The target was a DUF5615 domain-containing protein from Bacteroidota, possibly a single domain of it. The site was a largely hydrophobic strand near its C-terminus, with the neighbouring helices and loops.

Target sequence: MKLLFDQNISHRILKILPDEYIGSTSIKSQKLIDSSDRAIWEFAKKNDYIIVTQDSDFNDLNSLFGFPPKIIWIRTGNLKTDEIAKILLEHADEIEEFNQDPNFGCFEILALKK

Starting 66-residue minibinder: SIITITLQIKDGNLIVALADERLAKRIISELRKKGFPVRARINDFGVFEITSPESAHDFVLRVIFQ

Structure prediction before any mutation:
Amino acid sequence: MKLLFDQNISHRILKILPDEYIGSTSIKSQKLIDSSDRAIWEFAKKNDYIIVTQDSDFNDLNSLFGFPPKIIWIRTGNLKTDEIAKILLEHADEIEEFNQDPNFGCFEILALKK
Amino acid sequence: SIITITLQIKDGNLIVALADERLAKRIISELRKKGFPVRARINDFGVFEITSPESAHDFVLRVIFQ
């Protein structure tokens, strides 16, 4: 599964992702930081990326334009880069099932520290 | 420790998945108390899968976040 990380997620995550996500990149690595959300959306669609984001903007685009691209929406505060990578590893089978299901467009992950 | 909850919307249904039994039972109870239709199962990995209408999405978030 190829992921495209939003700029709010450190590009350092690319160095610690599990092998399930080989071929993943970031908005920063693709030099898309100054691009509109729509341009990033079209890039992800064209190149078969799943967008990983921490805000609502791509979920709003998903609602308006549908999928692909699919969205993984991490709805939490204060997660460190290694914690995000661990969550993606722990849910890799669920995310693979989500990716293959033509009826799902957004996978929301809520993480609570307790 | 980190508790994770996953949410997906399919064909007008909200599907909520989590392993934490205490929180899962609270979500089910609050959904029923509010009057939402709710179905629940436990999969082979001990994960609770809770199904309710898509309209329950914001309510479930409020239950999770206080």
């Amino acid at each position: 599964m190829k992921l495209l990380f939003d700029q709010n997620i450190s590009h350092r995550i690319l160095k610690i992702l599990p092998d399930e996500y080989i071929g993943s990149t970031s908005i920063k690595s693709q030099k898309l930081i100054d691009s509109s959300d729509r341009a990033i959306w079209e890039f992800a669609k064209k190149n078969d990326y799943i967008i990983v984001t921490q805000d609502s903007d791509f979920n709003d685009l998903n609602s308006l334009f549908g999928f692909p691209p699919k969205i993984i929406w991490i709805r939490t505060g204060n997660l460190k880069t290694d914690e995000i990578a661990k969550i993606l590893l722990e849910h890799a089978d669920e995310i693979e099932e989500f990716n293959q299901d033509p009826n799902f467009g957004c996978f929301e992950i809520l993480a609570l520290k307790k | 420790s980190i508790i994770t909850i996953t949410l997906q919307i399919k064909d007008g249904n909200l599907i909520v998945a989590l392993a934490d039994e205490r929180l899962a039972k609270r979500i089910i109870s609050e959904l029923r108390k509010k009057g939402f239709p709710v179905r629940a199962r436990i999969n082979d990995f001990g994960v609770f899968e809770i199904t309710s209408p898509e309209s329950a999405h914001d309510f479930v978030l409020r239950v999770i976040f206080q």

Every structure and binding outcome here came from computation, not measurement.

The binder's first strand paired with the target's strand, with binder S1, I3, I5 and L7 making backbone hydrogen bonds to target K114, L112, L110 and E108, respectively. The binder's second helix covered target L110 and L112. Each mutant was made from the best design so far and compared with it, and only substitutions described as kept were carried forward.

K10M left predicted binding about the same. Far along the first strand, methionine lay against target N103 and F104 just as lysine had, suggesting that the charge was dispensable.

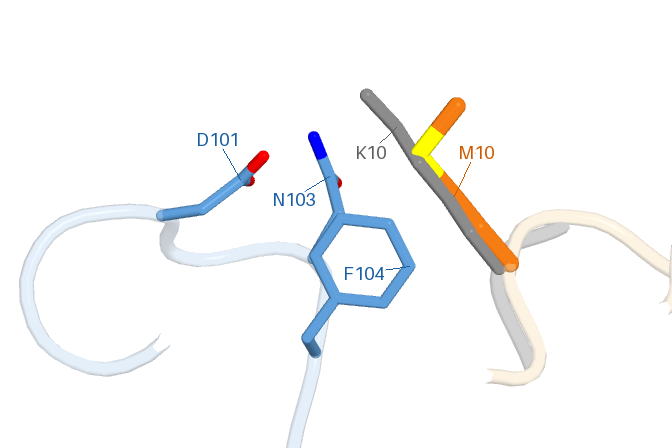
K10M beside target D101, N103 and F104, with the old side chain gray, the new one orange and target residues blue. In every panel, a dashed line is a polar contact in that particular model; the description keeps to bonds found in a majority of the models.

Q8T made no real difference to computed binding. Glutamine had reached from the first strand to target F104 and F107, and the shorter threonine touched only F107, so the F104 contact apparently added little.

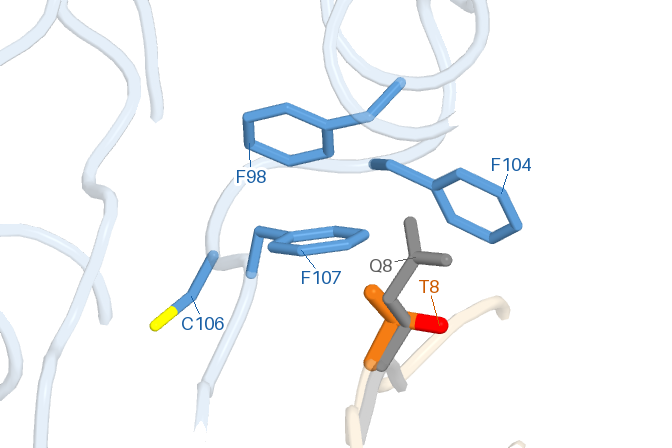
Q8T with target F98, F104, C106 and F107.

With F65K, the predicted effect was neutral. This second-helix phenylalanine had rested on target L110 and L112, whereas lysine gave up that packing and sat near the like charge of target R75. The contacts did not explain why this was tolerated.

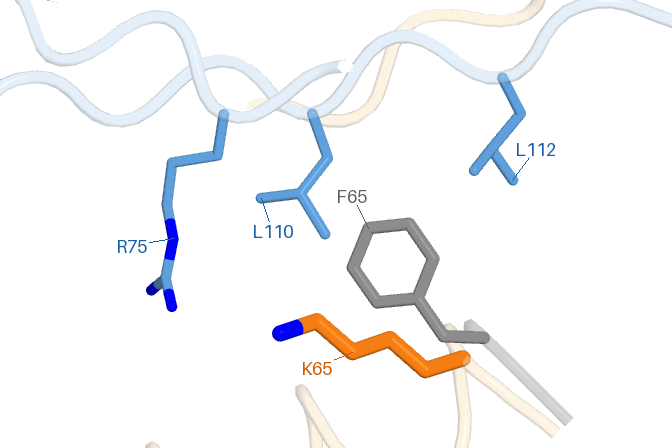
F65K with target R75, L110 and L112.

I2K brought a predicted loss. Isoleucine, early in the first strand, had packed against target E83 and A111, and the mutant could not be placed reliably on the target. A flexible, charged side chain probably suited that spot poorly.

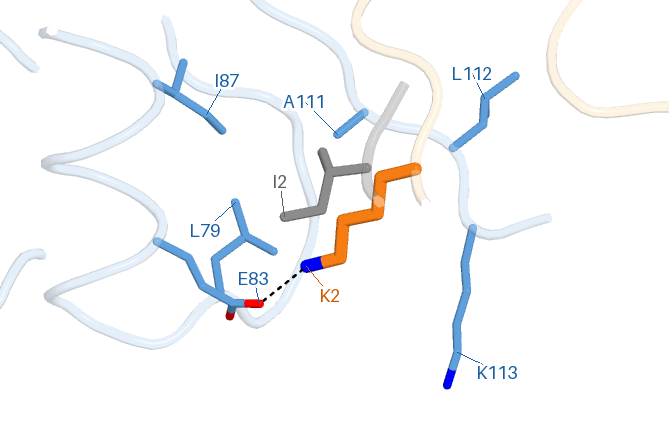
I2K near target E83, I87 and A111.

I64V made the modelled interaction stronger and was kept. Valine preserved this second-helix position's contacts with target L110 and L112, while binder L61 gained one with target R75. Removing a methyl group may have let the helix settle closer.

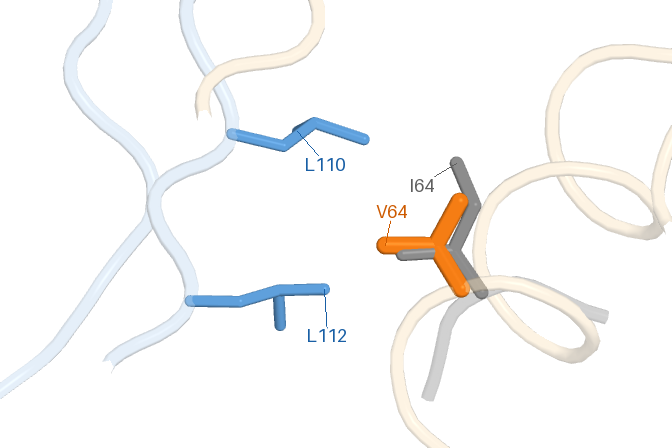
I64V with target L110 and L112.

For T4W/I5M, computed binding went down sharply. In the first strand, threonine had touched target I87 and I109 and hydrogen-bonded to H91, while isoleucine had covered target L110 and L112. No dependable binding arrangement emerged. Crowding of the paired strands was plausible, but neither substitution could be blamed alone.

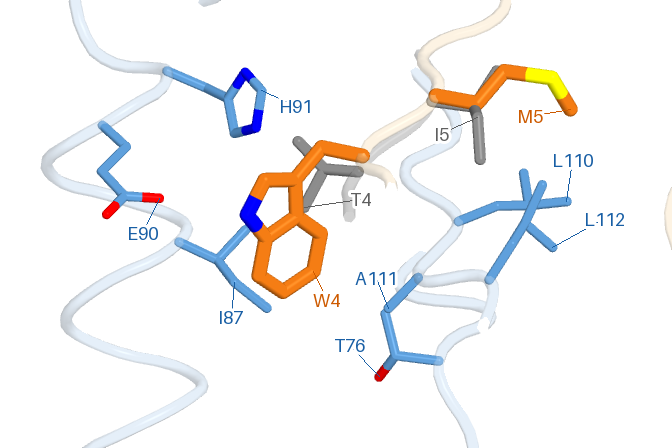
T4W/I5M near target I87, H91, L110 and L112.

Predicted binding was weaker with V64E. Glutamate still touched target L110 but not L112, and binder I5 lost its contact with that leucine too. Placing a carboxylate against two leucines was probably costly, since they offer nothing to replace its water.

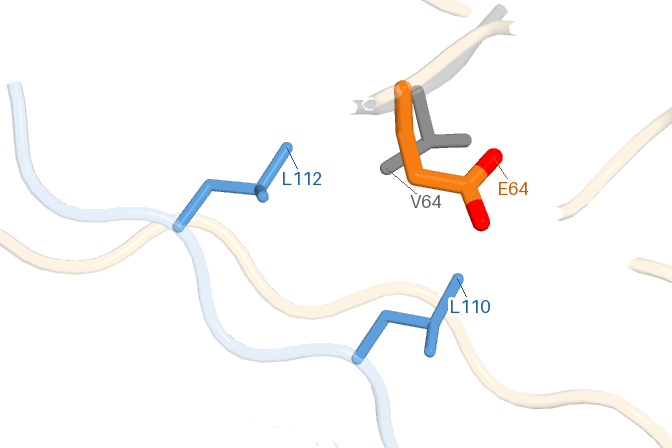
V64E with target L110 and L112.

I5F had a strongly negative predicted effect. Isoleucine had combined backbone pairing with packing against target L110 and L112, and with phenylalanine the binder's placement became uncertain. The ring was likely too large for this position.

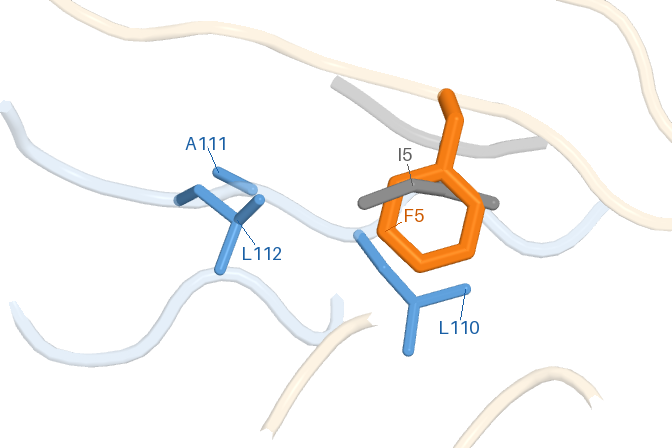
I5F with target L110, A111 and L112.

Computed binding held steady with I3V. Like isoleucine, valine made the first strand's backbone hydrogen bond to target L112 and leaned on target K114, so the extra methyl group seemed unnecessary.

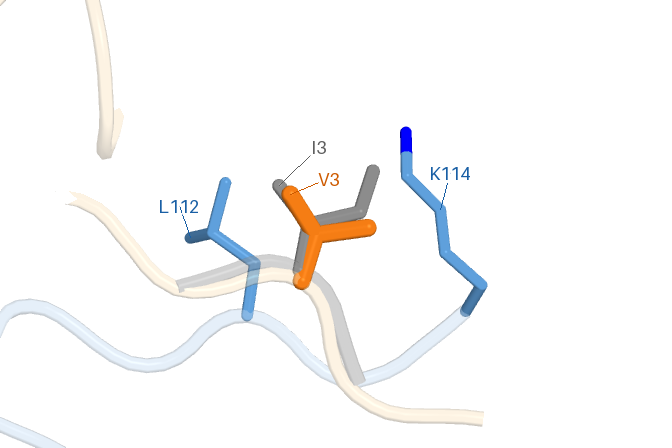
I3V with target L112 and K114.

L23F left the modelled interaction essentially unchanged. Leucine in the binder's first helix had only grazed target L112. Phenylalanine packed against it, but binder I5 stopped doing so, and one contact may simply have replaced the other.

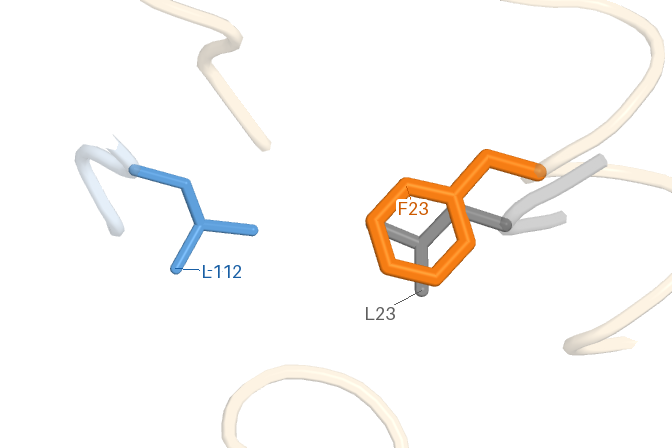
L23F with target L112.

I5V gave a predicted gain and was kept. Valine retained the backbone hydrogen bond and packing with target L110 but no longer reached target L112, so added contact was not the explanation. Taken with the phenylalanine and methionine mutants, this suggested a tight space that favored a small, strand-forming side chain.

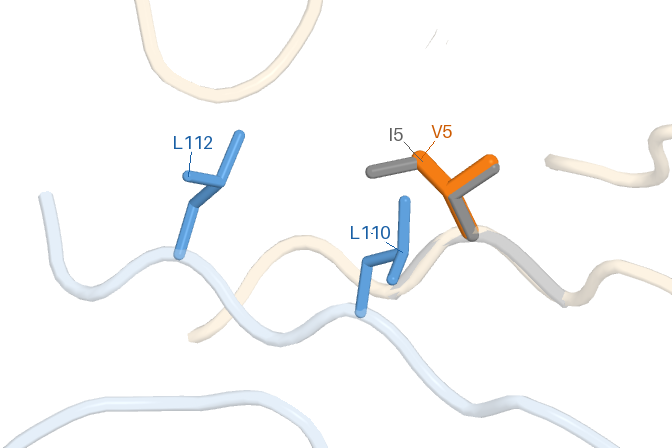
I5V with target L110 and L112.

With I2L, computed binding went down. Leucine traded isoleucine's contacts with target E83 and A111 for target L79, I87 and K113. Since the two are isomers, shape seemed to matter here as well as hydrophobicity.

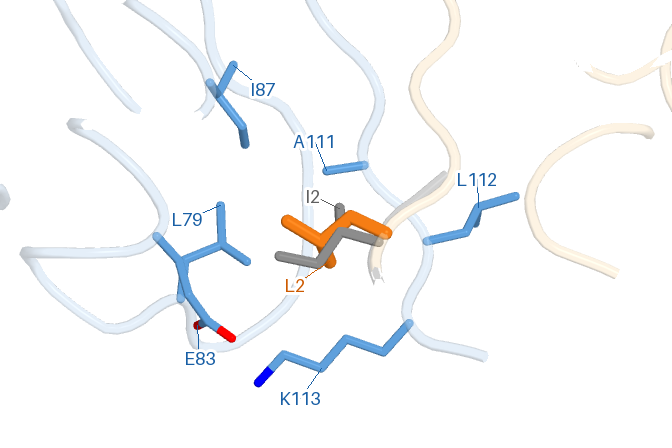
I2L among target L79, E83, I87, A111 and K113.

K10F strengthened predicted binding and was kept. In the best design so far, lysine had formed a salt bridge with target D101 besides touching N103 and F104. Phenylalanine lost the bridge and retained the other contacts. Because methionine had changed little, the benefit may have come from a flat ring beside the aromatic target F104.

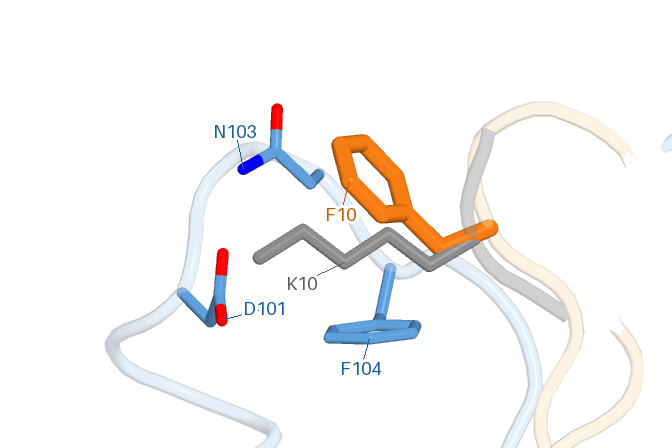
K10F with target D101, N103 and F104.

The predicted effect of I2V/L23P was negative. Valine touched target A111 but not E83, while proline packed against target L112, which leucine had only brushed. Binder I3 moved its packing from target K114 to L112, binder S1 lost its backbone bond to target K114, and binder V5 lost its packing against target L110. Either the shorter strand residue or a proline in the helix could have been responsible.

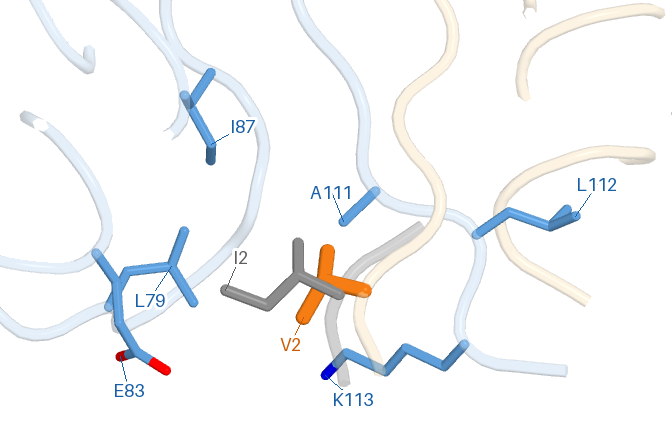
I2V near target E83, A111 and L112.

V64M caused a large predicted loss. Methionine touched target L110 but lost valine's contact with target L112, and binder V5 no longer packed against target L110. Valine had now outperformed isoleucine, glutamate and methionine, consistent with longer side chains propping the helix away from the target.

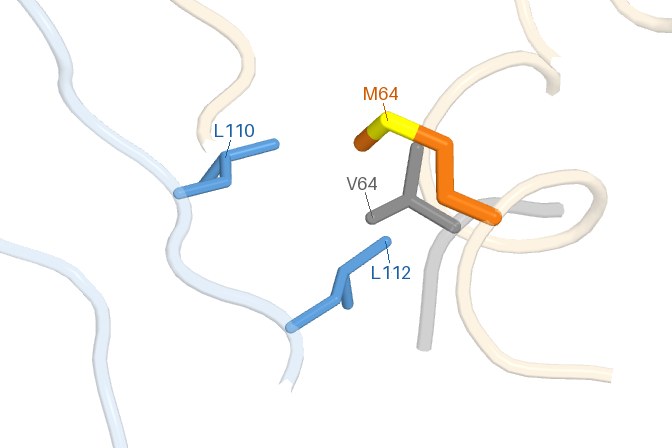
V64M with target L110 and L112.

Computed binding went up with L61V, which was kept. Both side chains reached from the second helix to target R75 and L110, so the contacts offered no clear explanation, though a smaller residue may again have fitted more comfortably.

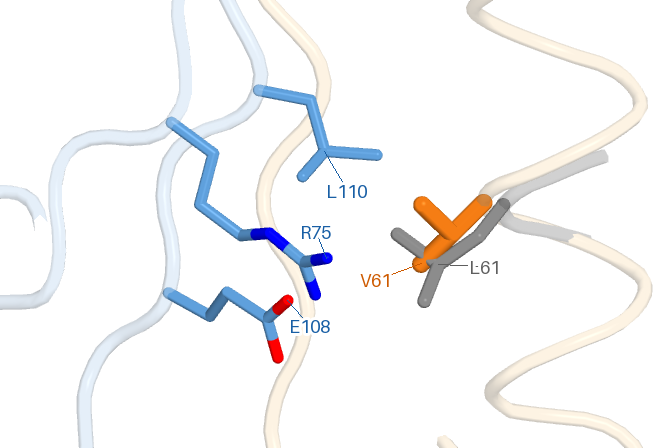
L61V with target R75, E108 and L110.

D44K/V47K had a positive predicted effect, and both substitutions were kept. Neither original residue had made steady contact with the target. Binder K44, in a loop, now formed a salt bridge with target E97, and binder K47, in the fourth strand, formed one with target E94. Binder F45 also settled against target D93, E94 and E97. Complementing this acidic helix probably helped, although the two contributions could not be separated.

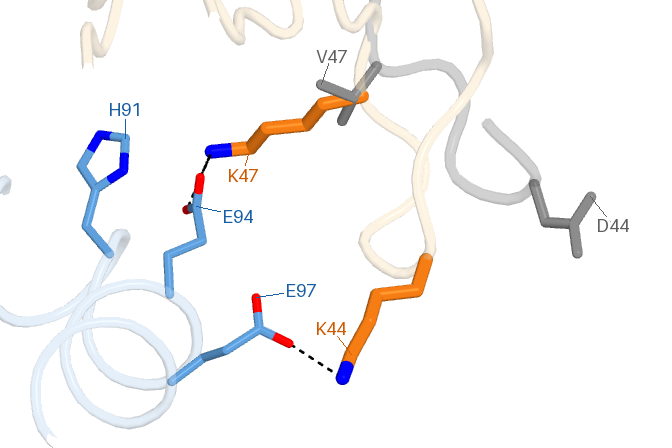
D44K/V47K with target H91, E94 and E97.

L7S made the modelled interaction much weaker. Leucine had paired with the backbone of target E108 and packed against E108 and L110. Serine still hydrogen-bonded to target E108, but its backbone paired with target C106. The strand slipped by two residues, so binder S1 paired with target L112 and binder I3 with target L110. Leucine's nonpolar bulk had probably held it in register.

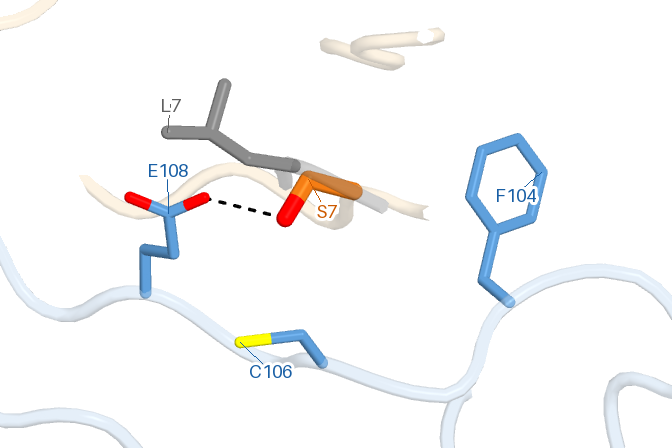
L7S with target F104, C106 and E108, the old binder laid onto the new pose.

T4M led to weaker predicted binding. Threonine had touched target I87, I109 and A111 and hydrogen-bonded to target H91. Methionine lay against target I87 and H91 without that bond, suggesting that threonine's hydroxyl and compact shape suited this partly polar spot.

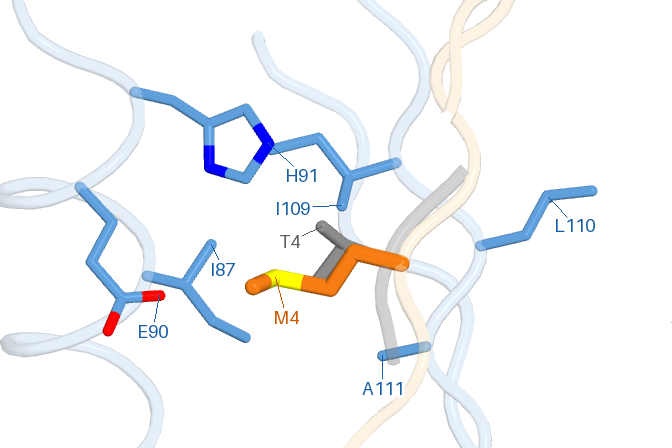
T4M near target I87, H91, I109 and A111.

The best design overall carried I5V/K10F/D44K/V47K/L61V/I64V. Its predicted binding was far stronger than that of the starting design, and its interface was modelled with confidence.

Final sequence: SIITVTLQIFDGNLIVALADERLAKRIISELRKKGFPVRARINKFGKFEITSPESAHDFVVRVVFQ

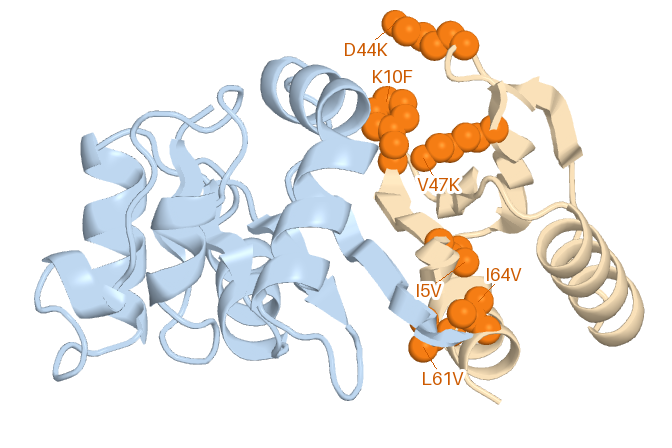
The final complex, with the target pale blue, the binder pale orange and side chains that differ from the start as orange spheres.

For this target, the predictions favored a binder strand paired along target E108 to K114 and held by closely fitting side chains: isoleucine at binder position 2, threonine at 4 for target H91, valine at 5 and leucine at 7. They preferred valines at binder 61 and 64, where the helix covered the target's leucine patch. Around that core, they favored an aromatic ring at binder 10 beside target F104, and lysines at binder 44 and 47, tested only together, facing target E97 and E94.

Binder positions 3, 8, 23 and 65 each tolerated the single substitution tried there. What the predictions argued against was extra bulk at binder 4, 5 or 64, charge at 2 or 64, different branching at 2, and a small polar residue at 7.